Student: The target is a transcriptional regulator from Rhodospirillales, or possibly one domain of it: MTDTPNPIDIQVGARVKLRRQLLGLSQTDLADSLGLTFQQVQKYEKGTNRVSASKLYQLSQTLDVPVAFFFDGLGGEAAETAEVPALTADAVRLVAAFETIHDQAIRAQVVQITRAISAAQPAAVDERLVSAARQAAE

The starting nanobody, numbered sequentially along its chain, is: QVQLQESGGGLVQAGGSLRLSCAASGSIAEFNSLTWYRQAPGKQREWVATMLVTGKTNYASSVEGRFTLSRDNAKNTVYLQMNSLKPEDTAVYYCNLYMDGKKYWGQGTQVTVSS

Co-folded model of the target and the binder:
């Protein structure tokens, strides 16, 4: 018997946290809407408490996403990005806008265009280091 | 910089209705969420209801079925229709807008429900 969190539960928890943050809800707000304690939501988000199927469905309704959203990134493209990082304010805005696009072909094009723009940027390690240092000093 | 102003509070008899407004100084078309909270004297602020940008609404169990959120983007306003009011609904009601990674608060509007 292992007490180590299941990697799938960690991923599901990270997706719950991502969506909650995109909506500007606190862990307490989410807990209140689900009839849970703040501590239970915190454990779900860390993957240390497994989310039951019924609670996962409630989460999908409360957070206004399909249940499949919580499993996005398992075993595929997201294996290259195993962690859901904290998002900057402009990244939150971008993700929120993207989620309103329902046509799968259009969603793929937006991702493709974003990647192309990223690849076309002048990529200098020194510039990234300088930029990060300046932001930290600000 | 968005400013919010709540209005529509007042004194009402139990069983009555009020409609609160949360009017924004700028466009609310691209908010992530708008949430109503309430705070009764001597108590902690309590979540009441949230509207998401998609129009999806969620309510606290204590108000579900009695309170309804709606929005008018042309007026940059979100409304909270409060029906079948009870004395325990007496509180200062605050709206909170989450947009562009920031939370904006109004000054609050007093709702008093007499028995």
């Amino acid at each position: 018997m292992t007490d180590t969190p299941n990697p799938i539960d960690i991923q599901v928890g990270a997706r719950v946290k991502l969506r909650r943050q995109l909506l500007g809800l606190s862990q307490t707000d989410l807990a209140d809407s689900l009839g849970l304690t703040f501590q239970q939501v915190q454990k779900y988000e860390k993957g240390t408490n497994r989310v039951s199927a019924s609670k996962l469905y409630q989460l999908s309704q409360t957070l206004d996403v399909p249940v499949a959203f919580f499993f996005d990134g398992l075993g595929g493209e997201a294996a290259e990005t195993a962690e859901v990082p904290a998002l900057t304010a402009d990244a939150v805005r971008l993700v929120a806008a993207f989620e309103t696009i329902h046509d799968q072909a259009i969603r793929a094009q937006v991702v493709q265009i974003t990647r192309a723009i990223s690849a076309a940027q002048p990529a200098a390690v020194d510039e990234r280091l300088v930029s990060a240092a300046r932001q930290a000093a600000e | 910089q968005v400013q919010l102003q709540e209005s529509g509070g007042g004194l009402v008899q139990a069983g009555g209705s009020l409609r609160l407004s949360c009017a924004a100084s700028g466009s609310i078309a691209e908010f992530n969420s708008l949430t109503w909270y309430r705070q009764a004297p001597g108590k902690q602020r309590e979540w009441v209801a949230t509207m998401l940008v998609t129009g999806k609404t969620n309510y606290a169990s204590s108000v579900e079925g009695r309170f309804t959120l709606s929005r008018d983007n042309a007026k940059n306003t979100v409304y909270l229709q409060m029906n079948s009011l009870k004395p325990e609904d007496t509180a200062v009601y605050y709206c909170n807008l989450y947009m562009d990674g920031k939370k904006y608060w109004g000054q609050g509007t007093q709702v008093t429900v007499s028995s």

Tutor: All structures and changes in binding here are predictions, not measurements.

Student: The first mutant is E30->N in the binder's CDR1, where E30 has no steady target contact. How does it fare?

Tutor: It is superior by the score and becomes the running best. N30 grazes target T100, while binder N32 loses its hydrogen bond to target L22's backbone. These contacts don't explain the gain.

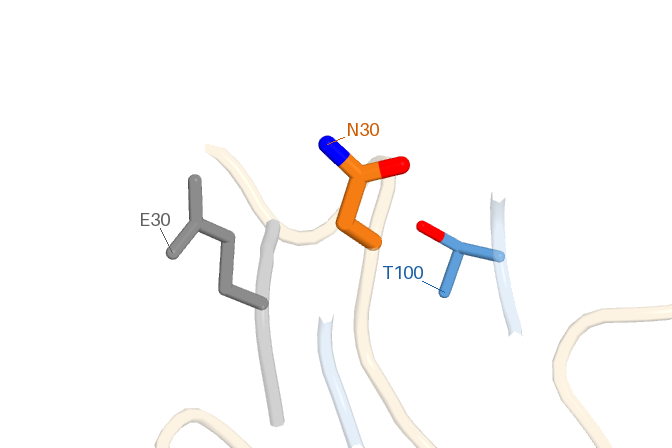
E30->N near target T100, with the old side chain gray, the new one orange and target residues blue. Each close-up shows one of several predicted models, with close polar atoms joined by dashes; the text follows the consensus of the predictions, so the two can differ.

Student: What about L52->I in CDR2? L52 rests against target L23 and D64.

Tutor: That mutant is inferior and is dropped. I52 keeps both contacts, and binder K56 even gains a salt bridge to D64. Perhaps leucine's shape fits better, though the contacts show no cause.

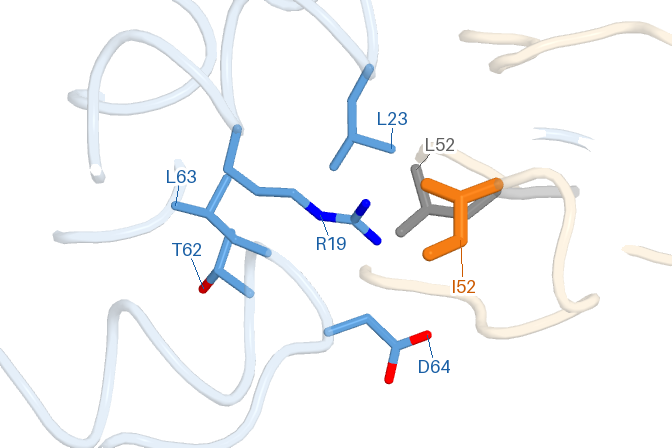
L52->I among target R19, L23, T62, L63 and D64.

Student: Next come N32->F, S33->V and T54->V. N32 lies against target A96, S33 hydrogen-bonds to L23's backbone, and T54 to D64.

Tutor: By the score it is far inferior, with no reliable binding arrangement. Valine lacks the hydroxyl of serine and threonine, which may matter, but no single change can be blamed.

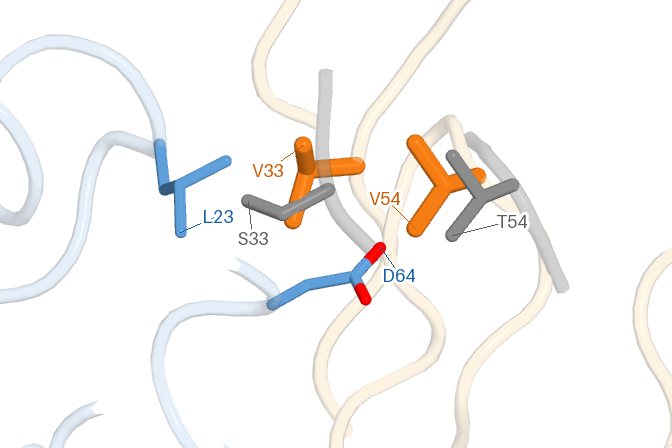
T54->V and S33->V overlaid on the earlier pose, with target L23 and D64.

Student: And S33->N, K56->W and N58->Y? S33 bonds to target L23's backbone, K56 bonds to Q61 and touches D64, and N58 bonds to T62's backbone.

Tutor: This mutant is also far inferior, and its placement is uncertain. Larger side chains at these hydrogen-bonding positions plausibly crowd the interface.

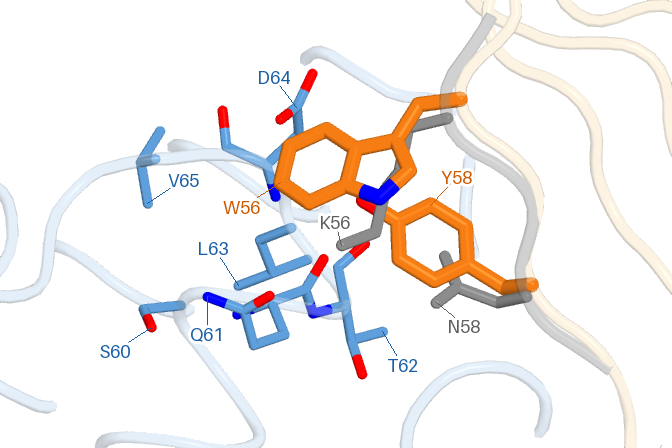
N58->Y and K56->W overlaid on the earlier pose, with target S60 through V65.

Student: In CDR3, Y98 leans on target L23 and G24. What does Y98->S do?

Tutor: The score is about level, so the running best stands. S98 hydrogen-bonds to G24's backbone and the binder shifts. Its N32 reaches G24 and its K103 forms a salt bridge with target D29, but Y37 and W47 lose packing on D29, and L52 on D64. Gains and losses seem to cancel.

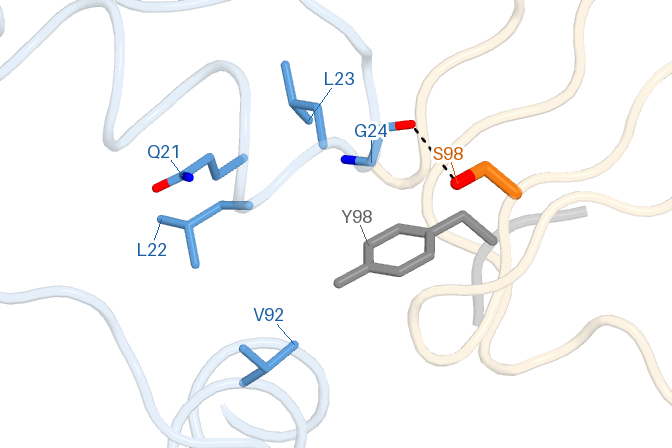
Y98->S beside target Q21 through G24 and V92.

Student: How about N32->Q, T54->S and Y98->F? The old residues touch target A96, bond to D64, and lie against L23 and G24, respectively.

Tutor: The combination is superior, and all three carry forward. Q32 brushes L22, L23, V92 and A96, S54 keeps the D64 bond, and F98 adds V92 to its contacts. Binder K56 also settles against Q61. Phenylalanine may suit the hydrophobic L23 and V92, but its share isn't isolated.

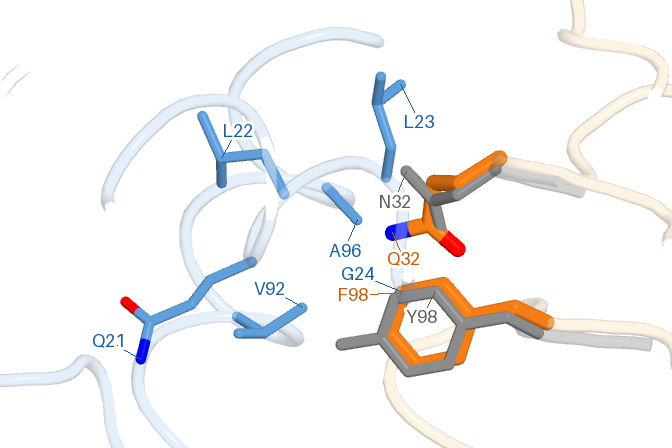
Y98->F and N32->Q with target Q21 through G24, V92 and A96.

Student: Now L52->M, S54->L and G101->N. L52 contacts target L23 and D64, S54 bonds to D64, and G101 in CDR3 skims A89, V92 and R93.

Tutor: The result is far inferior, without a dependable model of the complex. Leucine cannot supply the hydrogen bond to D64, and asparagine may need more room than glycine leaves. Any of the three could contribute.

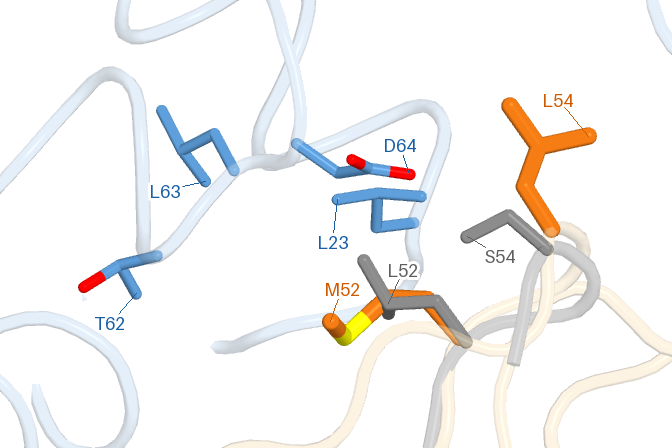
L52->M and S54->L overlaid on the earlier pose, with target L23, T62, L63 and D64.

Student: What of S33->G, N58->L and K103->Y? These residues hydrogen-bond to the target backbone at L23, T62 and G24, respectively.

Tutor: The score rates it far inferior, and no convincing pose emerges. Replacing these backbone-binding side chains together probably removes anchors that position the binder.

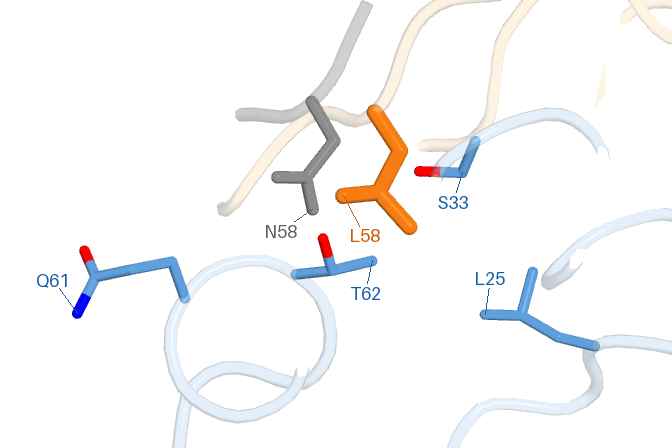
N58->L near target L25, S33, Q61 and T62.

Student: Q32 lightly touches target L22, L23, V92 and A96. What happens with Q32->S?

Tutor: It is roughly tied with the running best, so Q32 stays. S32 sits against L23, and binder K56 trades packing on Q61 for a bond to its backbone. The position appears to tolerate different polar residues.

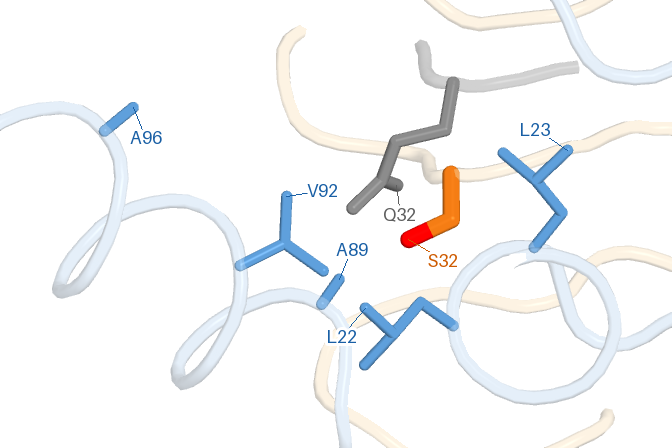
Q32->S with target L22, L23, A89, V92 and A96.

Student: Take N58->R, F98->Q and K102->T. N58 touches target T62 and bonds to its backbone, F98 covers L23, G24 and V92, and K102 sits near the like-charged R93.

Tutor: This one is far inferior, with no trustworthy placement. Arginine may be too long for the T62 bond. Losing the ring is a less obvious culprit, since serine was tolerated at 98 earlier, but the effects can't be separated.

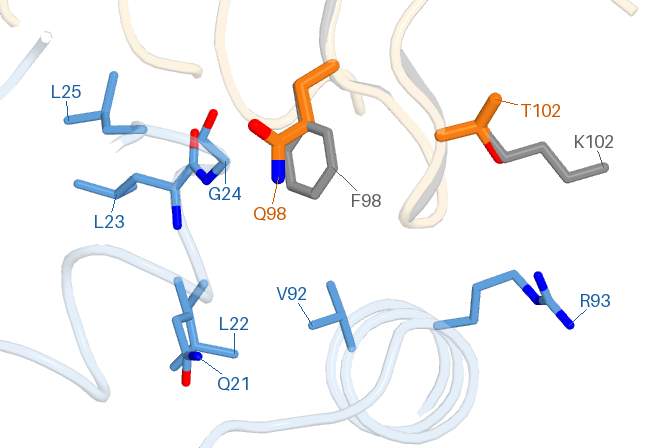
F98->Q and K102->T overlaid on the earlier pose, with target Q21 through L25, V92 and R93.

Student: And L52->S, where leucine meets target L23 and D64?

Tutor: It is inferior by the score. S52 hydrogen-bonds to D64 but no longer reaches L23. Binder S33 gains packing on L23 and N58 a bond to Q61's backbone, apparently without compensating. Since isoleucine also falls short, leucine's shape probably matters along with its hydrophobicity.

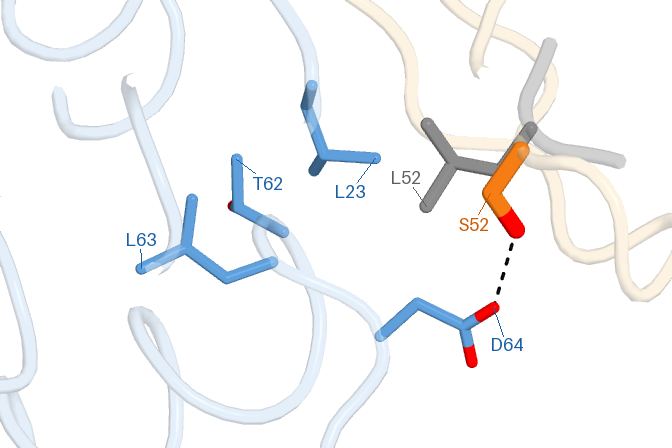
L52->S beside target L23, T62, L63 and D64.

Student: K103 hydrogen-bonds to target G24's backbone. How does K103->E compare?

Tutor: Far inferior, and the binder's position becomes uncertain. Glutamate cannot donate a hydrogen bond to a backbone carbonyl, and the target's acidic D29 may repel it.

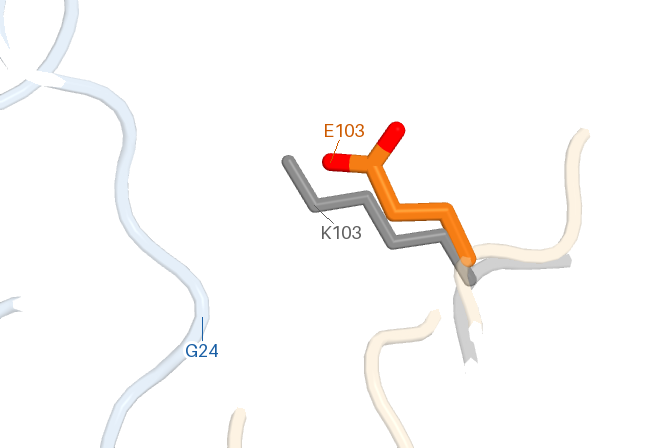
K103->E overlaid on the earlier pose, with target G24.

Student: In CDR3, what about D100->L, K102->D and K103->R? D100 grazes target R93, K102 puts positive charge near it, and K103 bonds to G24's backbone.

Tutor: The score finds this mutant superior, making it the running best. L100 rests on target A97, D102 forms a salt bridge with R93, and R103 keeps the G24 bond. Binder N30 and Q32 now pack against T100 and L23, and K56 bonds to Q61's backbone. Turning repulsion into attraction plausibly helps, though the changes share the credit.

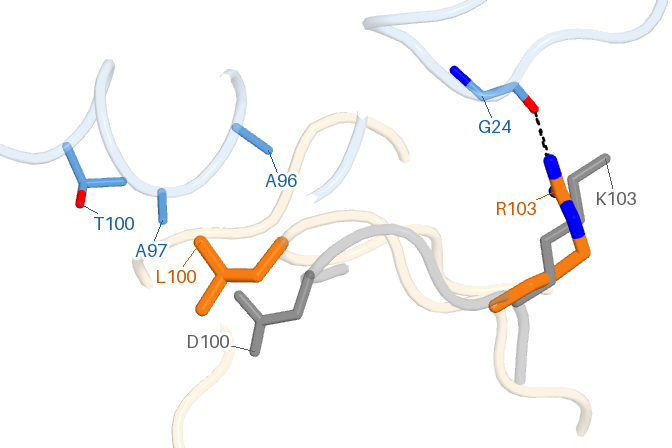
D100->L and K103->R with target G24, A96, A97 and T100.

Student: G101 just brushes target V92, R93 and A96. What does G101->K bring?

Tutor: A far inferior score. K101 lies against A89 and V92, but binder F98 loses V92, L100 loses A97, and D102 loses its salt bridge. The long, positive side chain likely displaces the loop from this helix.

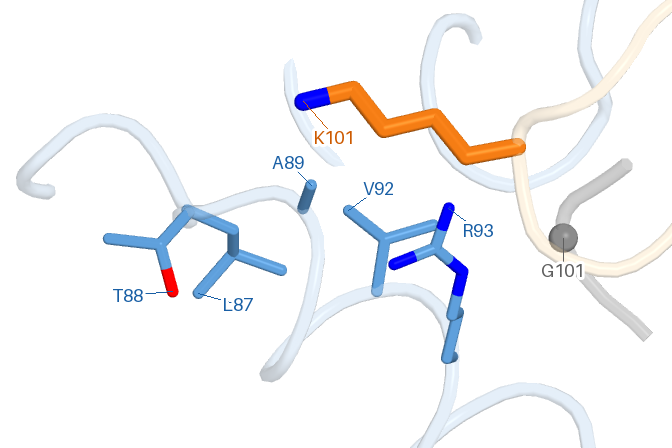
G101->K near target L87, T88, A89, V92 and R93.

Student: And V53->G in CDR2, where valine makes no lasting target contact?

Tutor: It is superior and is kept. G53 has no steady contact either, and binder L52 stops touching target D64. Added loop flexibility might help, but the contacts offer no explanation.

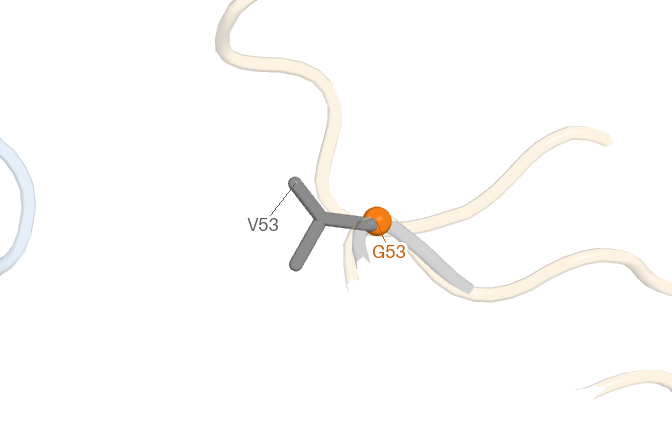
V53->G, with no target residue close enough to draw.

Student: Which design is best overall?

Tutor: That last mutant, far superior to the start by the score, with a moderately confident predicted interface. It carries E30->N, N32->Q, V53->G, T54->S, Y98->F, D100->L, K102->D and K103->R: QVQLQESGGGLVQAGGSLRLSCAASGSIANFQSLTWYRQAPGKQREWVATMLGSGKTNYASSVEGRFTLSRDNAKNTVYLQMNSLKPEDTAVYYCNLFMLGDRYWGQGTQVTVSS

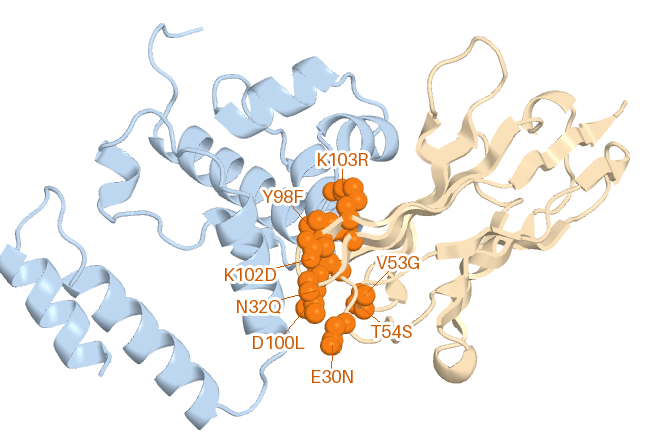
The final complex, with the target pale blue, the binder pale orange and changed side chains as orange spheres.

Student: What does this target want from a binder?

Tutor: The predictions favor hydrogen-bond donors facing its backbone: binder S33 to L23, K56 to Q61, N58 to T62, and lysine or arginine at 103 to G24. A small hydroxyl-bearing residue at 54 meets target D64, although 33, 54, 56 and 58 are only ever changed in combination. Target L23 is cradled by binder Q32, L52 and F98, with leucine preferred at 52 and some freedom at 32 and 98. Framework Y37 and W47, never varied, cover target D29, with W47 also reaching the target's D32 and S33.

The favored design also has asparagine at 30, glycine at 53 and 101, and an acidic 102 facing target R93. The predictions argue against glutamate at 103, lysine at 101, isoleucine or serine at 52, and replacing several hydrogen-bonding side chains at once with bulky or nonpolar ones.